# A Nanobody Interface with a YdhG-like Protein

The starting design is a 116-residue nanobody modelled against a patch of helices and loops on a YdhG-like domain-containing protein from Alphaproteobacteria. Every structure and outcome here is computed rather than measured.

Target sequence: MSNESPFAILSGLLRPYAPQMTVKADTGETYLLEEERSEPKPQMFGKAQIGKRYTSLHLMGVYCRPELLDGMSDALRKRMQGKSCFNFTKAEQIPRAELERLIRRCYESL

Starting design: QVQLVESGGGLVRTGGSLRLSCAASGSISNRDYFKWYRQAPGLQREWIATILTAEIILYASSVEGRFTGSRENEETVYLYLNNLEPEDTAVYYCEVRIFRSSAGYWGQGTQVTVSS

Structure prediction before any mutation:
Amino acid sequence: MSNESPFAILSGLLRPYAPQMTVKADTGETYLLEEERSEPKPQMFGKAQIGKRYTSLHLMGVYCRPELLDGMSDALRKRMQGKSCFNFTKAEQIPRAELERLIRRCYESL
Amino acid sequence: QVQLVESGGGLVRTGGSLRLSCAASGSISNRDYFKWYRQAPGLQREWIATILTAEIILYASSVEGRFTGSRENEETVYLYLNNLEPEDTAVYYCEVRIFRSSAGYWGQGTQVTVSS
């Protein structure tokens, strides 16, 4: 099996939500979904981005509702930076099922 | 101003079940959420569940599979305690958290005692 990059994994976790969102970026290095809600203004839903040191997942839902992280695994906690960002350097660091559930809960809490 | 009352505690034998209730009064919306904690004698208060909505309920690993939370409406949540063991003996507390606020309100707690 070919190895998926961290970016392919993280953007792939976001892509199912695109039909309900505005795709603000879809490049080889950035995948960005914005909510279509206007109040108080459109906000980022999530972004996968290749940075200098890390490939990152940003989730506005976690920033808005940090309680969604209650019970978070140690593996995911180790990746968190700030209030809404998770940083990865390798695909095997990505707890895919846990992130899939977290992203779903971010969407359902809108 | 929110007032919060827990109920449903009591004495039960090992393997038994209880249903705890938490009822809030005042201005509570569907974006506000509830947490359950417990505190055994001599120990620190332990988070056990977060009830965001009827569909989004999070559990501490220590109780997952045995305890079930539910949200009946904006003001009322339950915690079903199943397969109870003596180490589950504690005062159980409910907290309501106001969305996008540092404000939180607590009840007085309800005692759960599990006998062998």
């Amino acid at each position: 099996m070919s190895n998926e990059s961290p970016f392919a994994i993280l953007s792939g976790l976001l892509r199912p939500y695109a039909p309900q969102m505005t795709v603000k970026a879809d490049t080889g290095e950035t995948y960005l979904l914005e909510e279509e809600r206007s109040e108080p203004k459109p906000q980022m839903f999530g972004k996968a981005q290749i940075g200098k040191r890390y490939t990152s997942l940003h989730l506005m839902g976690v920033y808005c509702r940090p309680e969604l992280l209650d019970g978070m695994s140690d593996a995911l906690r180790k990746r968190m930076q700030g209030k809404s960002c998770f940083n990865f350097t390798k695909a095997e660091q990505i707890p895919r099922a846990e992130l899939e559930r977290l992203i779903r809960r971010c969407y359902e809490s809108l | 101003q929110v007032q919060l009352v827990e109920s449903g505690g009591g004495l039960v034998r090992t393997g038994g079940s209880l249903r705890l209730s938490c009822a809030a009064s005042g201005s509570i919306s569907n974006r506000d959420y509830f947490k359950w904690y417990r505190q055994a004698p001599g120990l620190q208060r332990e988070w056990i569940a977060t009830i965001l909505t009827a569909e989004i309920i999070l559990y501490a690993s220590s109780v997952e599979g045995r305890f079930t939370g539910s949200r009946e409406n904006e003001e009322t949540v339950y915690l079903y305690l199943n397969n109870l063991e003596p180490e589950d003996t504690a005062v159980y507390y409910c907290e309501v958290r106001i969305f996008r606020s540092s404000a939180g309100y607590w009840g007085q707690g309800t005692q759960v005692t599990v006998s062998s």

Numbering is sequential along each chain, without an antibody scheme. Of the binder's three binding loops, CDR1 places Arg31 at target Arg65, Tyr33 against Glu67, and Lys35 in a salt bridge with Asp70. Binder Trp47 and Thr50 also meet that aspartate. CDR2 spreads Leu52, Ile56 and Leu58 across the surface around target Leu68 and Arg105, while CDR3 rests Phe99 on target Arg65.

Each round applies one or more swaps to the running best, initially this design.

## The CDR1 and CDR2 face

Round 1. In the presence of Arg31Glu + Tyr33Asn + Ile57Asp, predicted binding appears diminished. Originally, Arg31 makes a backbone hydrogen bond with target Arg65 despite their like charges, Tyr33 covers Glu67, and Ile57 only grazes Arg105. The variant has no reliable placement, and no single swap can be blamed.

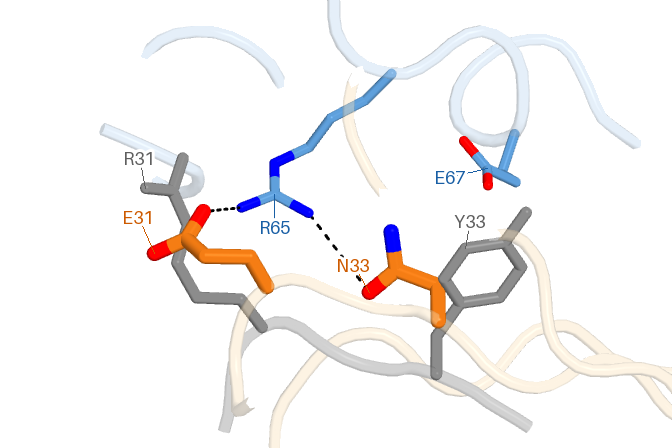
Tyr33Asn and Arg31Glu near target Arg65 and Glu67, with old side chains gray, new ones orange and target residues blue. These views use one predicted model apiece and draw its polar contacts as dashes; only those that persist from model to model count as bonds in the text.

Round 2. With Ile56Val, the modelled complex seems far more loosely bound. Isoleucine lies against target Arg105, Glu108 and Ser109. Valine is one carbon smaller and may supply too little packing in this setting, although its position is uncertain.

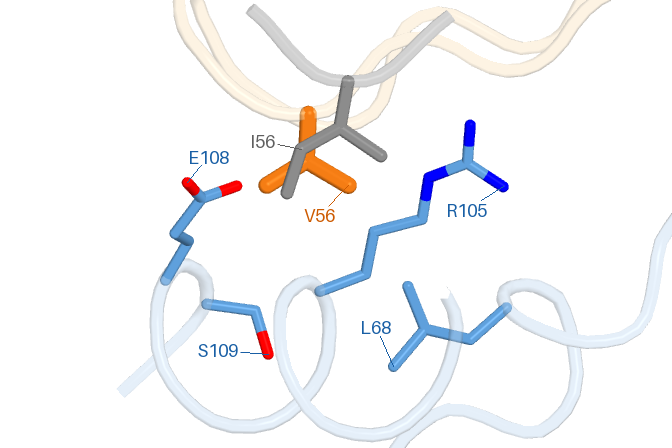
Ile56Val beside target Leu68, Arg105, Glu108 and Ser109.

Round 3. Against the target, the Lys35Leu + Leu52Ile + Ile56Thr form is predicted to perform far worse than the running best. No dependable arrangement emerges. Leucine cannot keep the salt bridge to target Asp70, but two CDR2 packing residues change too, so the causes are entangled.

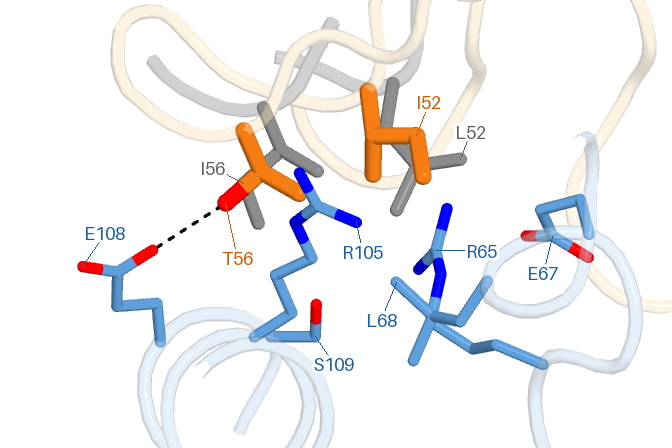
Ile56Thr and Leu52Ile near target Arg65, Leu68, Arg105 and Glu108.

Round 4. Lys35Arg + Leu52Asp + Ile56Gln is expected to make a far poorer binder than the running best. Arginine retains the charge that pairs with target Asp70, while two hydrophobic contacts turn polar. Burying those groups may be costly, but the model cannot settle where they lie.

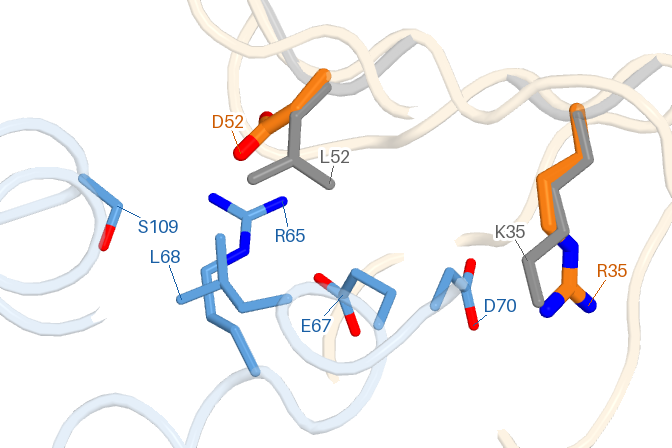
Leu52Asp and Lys35Arg, overlaid on the earlier pose, near target Arg65, Glu67, Leu68 and Asp70.

Round 5. In the presence of Leu52Glu, computed binding appears greatly diminished. Leucine nestles against target Arg65, Glu67 and Leu68. The new geometry is unresolved, but an acid plausibly sits badly between another acid and a hydrophobic side chain.

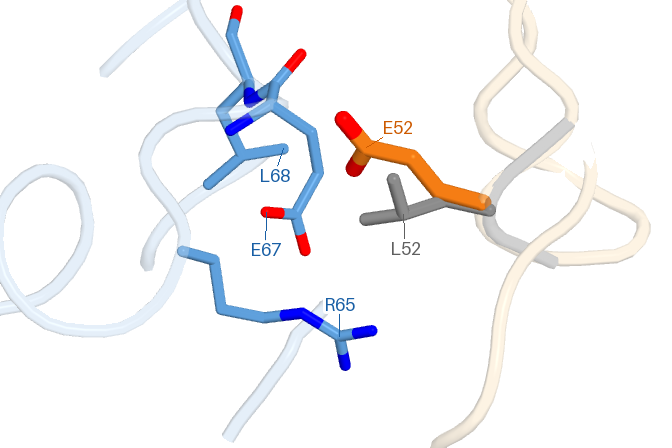
Leu52Glu, overlaid on the earlier pose, beside target Arg65, Glu67 and Leu68.

Round 6. With Ile57Tyr + Leu58Arg + Phe99Trp, the predicted complex seems much more loosely bound, and its arrangement is unclear. Leu58 ordinarily touches target Leu68 and Arg105, where a positive charge could be unwelcome. The bulkier residues at binder positions 57 and 99 could equally contribute.

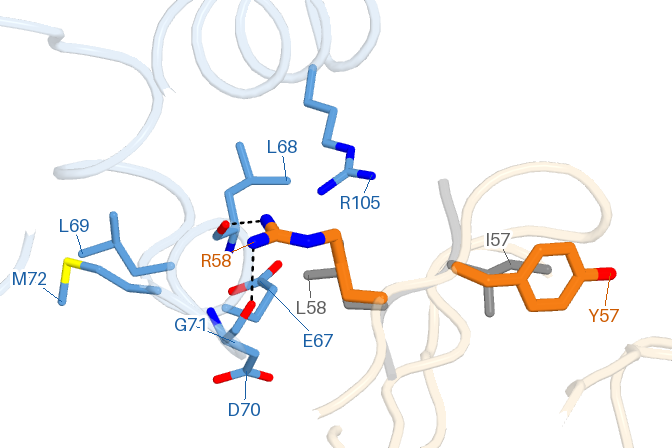
Leu58Arg and Ile57Tyr near target Leu68, Asp70 and Arg105.

Round 7. The Arg31Phe form is predicted to perform on a par with the running best and is not kept. Phenylalanine makes no lasting contact, removing both the hydrogen bond and the repulsion at target Arg65. Binder Asp32 gains a salt bridge to that arginine but approaches the like-charged target Glu67. Binder Leu52 and Phe99 release target Leu68 and Arg65, respectively. Gains and losses may cancel.

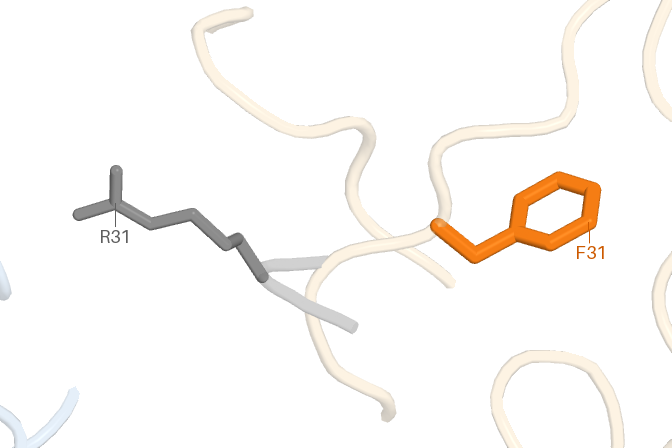
Arg31Phe, with the old binder overlaid on the new pose and no target residue near enough to draw.

Round 8. Tyr33Lys is expected to give a far poorer binder. Tyrosine leans on target Glu67, and lysine might seem a natural partner for that acid, yet no trustworthy complex results. Opposite charge alone is apparently insufficient.

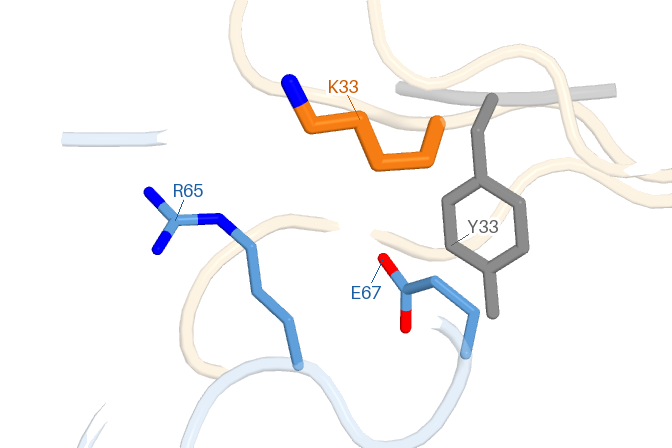
Tyr33Lys beside target Arg65 and Glu67.

Round 9. In the presence of Lys35Asn, predicted binding falls sharply, leaving the binder without a clear placement. Short, neutral asparagine cannot reproduce the salt bridge to target Asp70, which suggests that this pair anchors the interface.

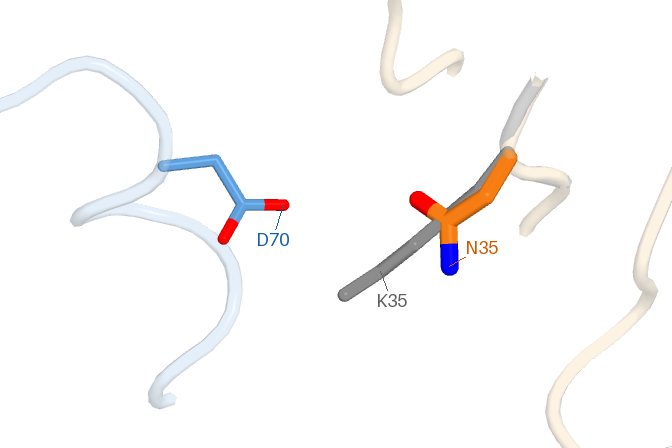
Lys35Asn, overlaid on the earlier pose, near target Asp70.

Round 10. With Tyr33Thr, the modelled complex seems far more tightly bound and becomes the running best. Threonine still lies against target Glu67, while binder Leu52 stops touching it. A compact side chain may accommodate the glutamate more comfortably, though the contacts alone do not explain so large a gain.

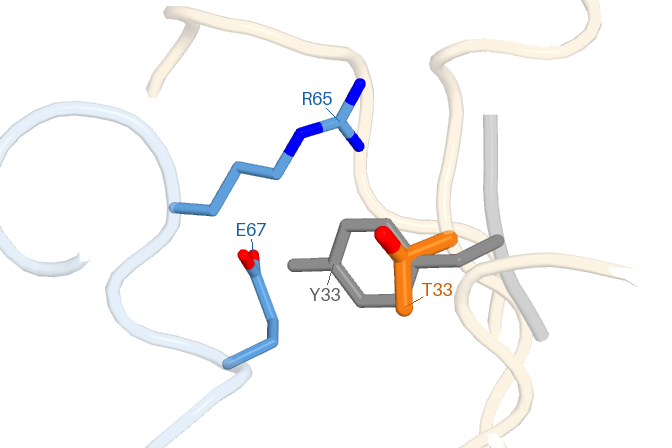
Tyr33Thr beside target Arg65 and Glu67.

## CDR2, CDR3 and the surface around target Arg65

Round 11. The Leu52Val form is predicted to perform better than the running best and is carried forward. Valine retains leucine's contacts with target Arg65 and Leu68. Meanwhile, binder Phe99 and Arg100 now reach target Cys64, with Arg100 adding a hydrogen bond between backbones. The shorter side chain may let CDR3 settle closer.

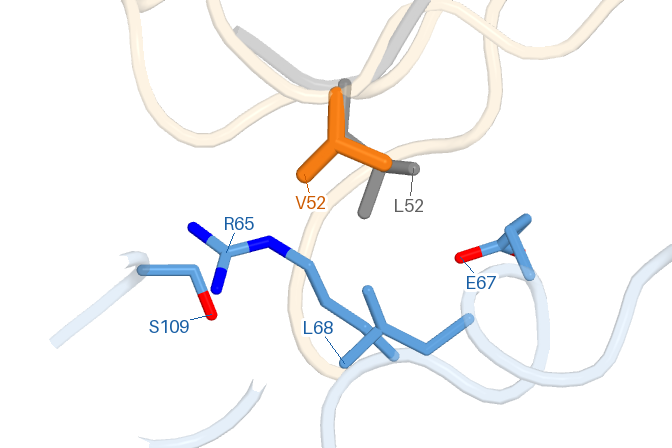
Leu52Val among target Arg65, Glu67, Leu68 and Ser109.

Round 12. Phe99Val is expected to yield a far poorer binder. The ring spans target Cys64 and Arg65, whereas valine holds neither. Binder Arg100 loses its backbone bond, and binder Arg97 loses the salt bridge and packing it has with target Glu67 in the running best. New Glu67 contacts from binder Thr33 and Thr50 apparently cannot compensate.

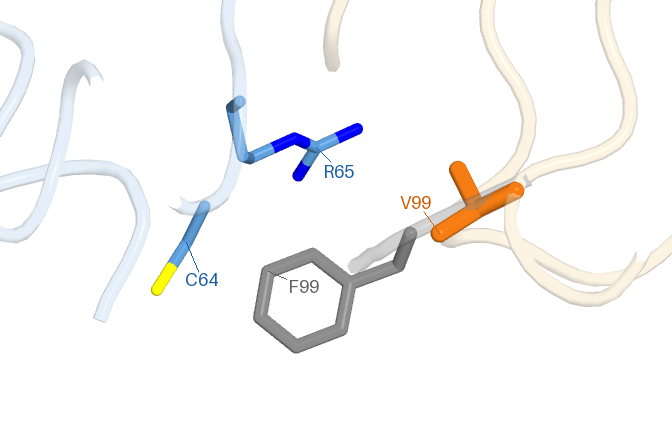
Phe99Val near target Cys64 and Arg65.

Round 13. In the presence of Thr33Tyr + Val52Leu + Arg100Gly, computed binding appears greatly diminished. The restored tyrosine and leucine both touch target Glu67, while binder Arg97 leaves it. Glycine forfeits arginine's hydrogen bonds to target Gln43 and Cys64, and binder Phe99 also releases Cys64. Because two favorable swaps are undone, glycine's own cost is unknown.

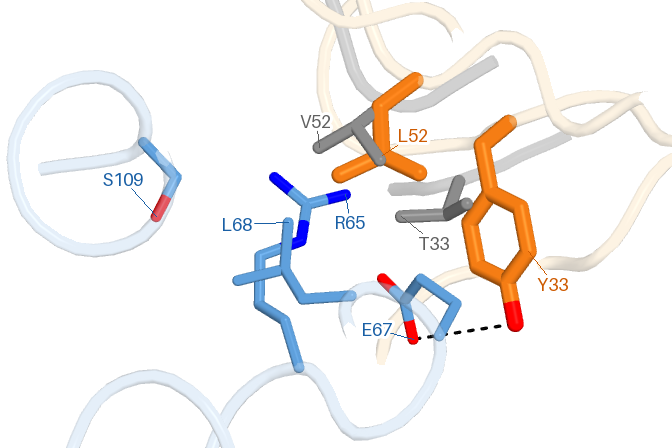
Val52Leu and Thr33Tyr near target Arg65, Glu67, Leu68 and Ser109.

## The flanks at target Glu108 and Cys64

Round 14. With Thr53Asn, the modelled complex seems more loosely bound. Threonine has no lasting contact, and asparagine merely brushes target Glu108 and Ser109. Binder Thr33 and Thr50 gain contacts with target Glu67, but binder Arg97 loses its salt bridge there and Val52 leaves target Leu68, seemingly a poor exchange.

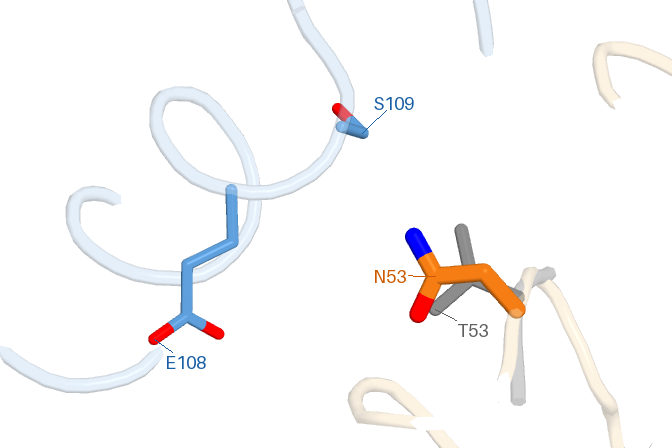
Thr53Asn beside target Glu108 and Ser109.

Round 15. The Lys35Ser + Thr50Val + Ile56Lys form is predicted to perform far worse than the running best. It removes the groups making a salt bridge and a hydrogen bond to target Asp70, and introduces a positive charge at a position facing target Arg105. Any of these could matter, and no credible geometry separates them.

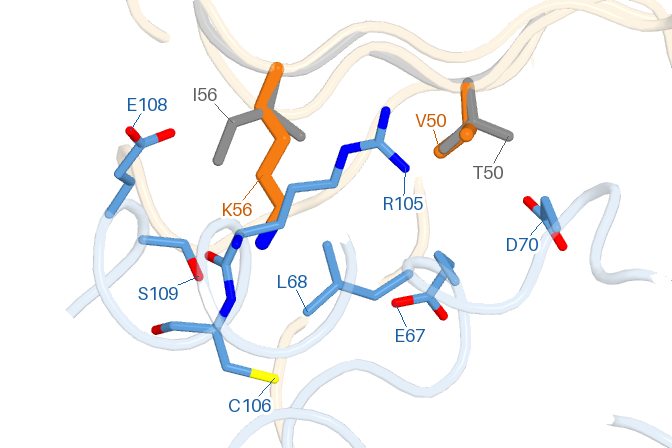
Ile56Lys and Thr50Val, overlaid on the earlier pose, near target Asp70, Arg105 and Glu108.

Round 16. Arg100Asp is expected to make a poorer binder. Aspartate preserves the backbone bond and packing with target Cys64 but drops the hydrogen bond to Gln43, and binder Val52 loses target Arg65. Arginine's reach or charge may therefore add something beyond its backbone.

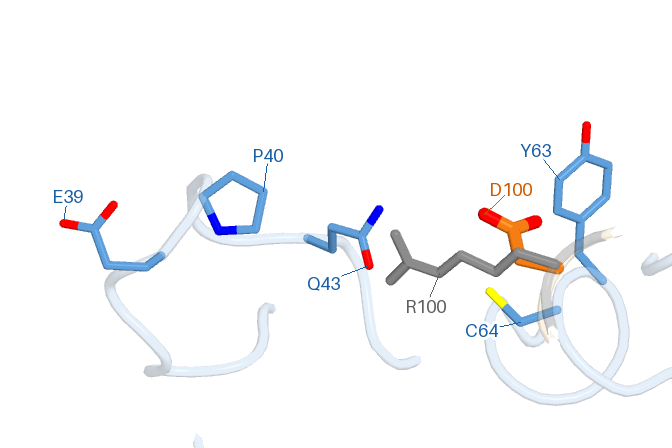
Arg100Asp near target Glu39, Gln43 and Cys64.

Round 17. In the presence of Thr53Asn + Ile56Val + Leu58Phe, predicted binding appears enhanced, and all three swaps are kept. Asn53 hydrogen-bonds to the backbone of target Glu108. Val56 holds target Arg105 and Glu108 but releases Ser109, while Phe58 adds target Asp70 to its packing against Leu68 and Arg105.

Elsewhere, binder Thr33 and Trp47 gain hydrogen bonds to target Glu67 and Asp70, respectively, although binder Arg97 loses its salt bridge and Thr50 and Val52 shed some packing. Thr53Asn and Ile56Val each fare worse alone, the latter in an earlier background. The larger ring may change how they fit, but Leu58Phe is never tested separately, so credit belongs to the combination.

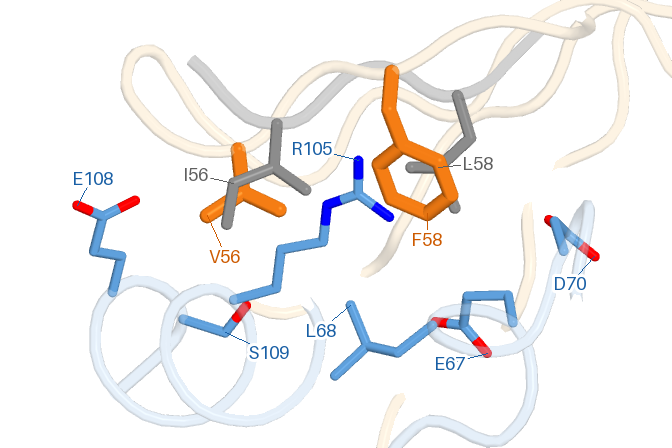
Ile56Val and Leu58Phe near target Leu68, Asp70, Arg105 and Glu108.

## The whole interface

The overall best carries Tyr33Thr + Leu52Val + Thr53Asn + Ile56Val + Leu58Phe and is predicted to bind far better than the starting design.

Final design: QVQLVESGGGLVRTGGSLRLSCAASGSISNRDTFKWYRQAPGLQREWIATIVNAEVIFYASSVEGRFTGSRENEETVYLYLNNLEPEDTAVYYCEVRIFRSSAGYWGQGTQVTVSS

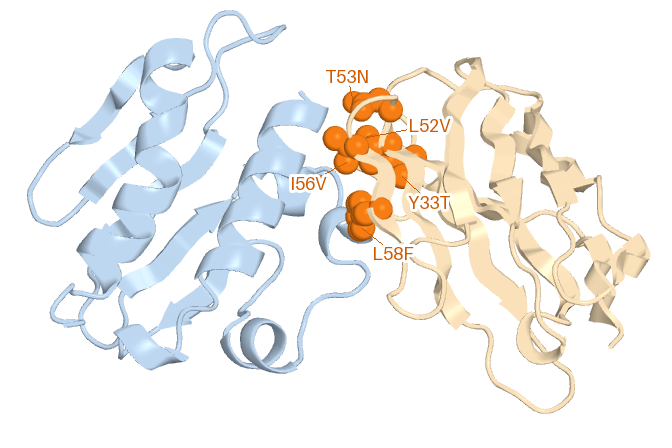
The final complex, with the target pale blue, the binder pale orange and side chains that differ from the start as orange spheres.

The predictions favor a binder that surrounds target Asp70 with a positive Lys35 and hydrogen-bonding partners at Trp47 and Thr50. Nearby, they favor compact side chains: a polar Thr33 against target Glu67 and a hydrophobic Val52 against Arg65. Toward target Arg105 and Glu108, hydrophobic Val56 and aromatic Phe58 are favored as a set with hydrogen-bonding Asn53. In CDR3, the preference is for the ring of Phe99 across target Cys64 and Arg65, with a long, basic Arg100 beside it.

The predictions disfavor neutralizing binder Lys35, placing an acid at 52 or 100, putting lysine at 33, or shrinking Phe99 to valine. Polar residues at 56 and arginine at 58 are also suspect, although they appear only alongside other swaps.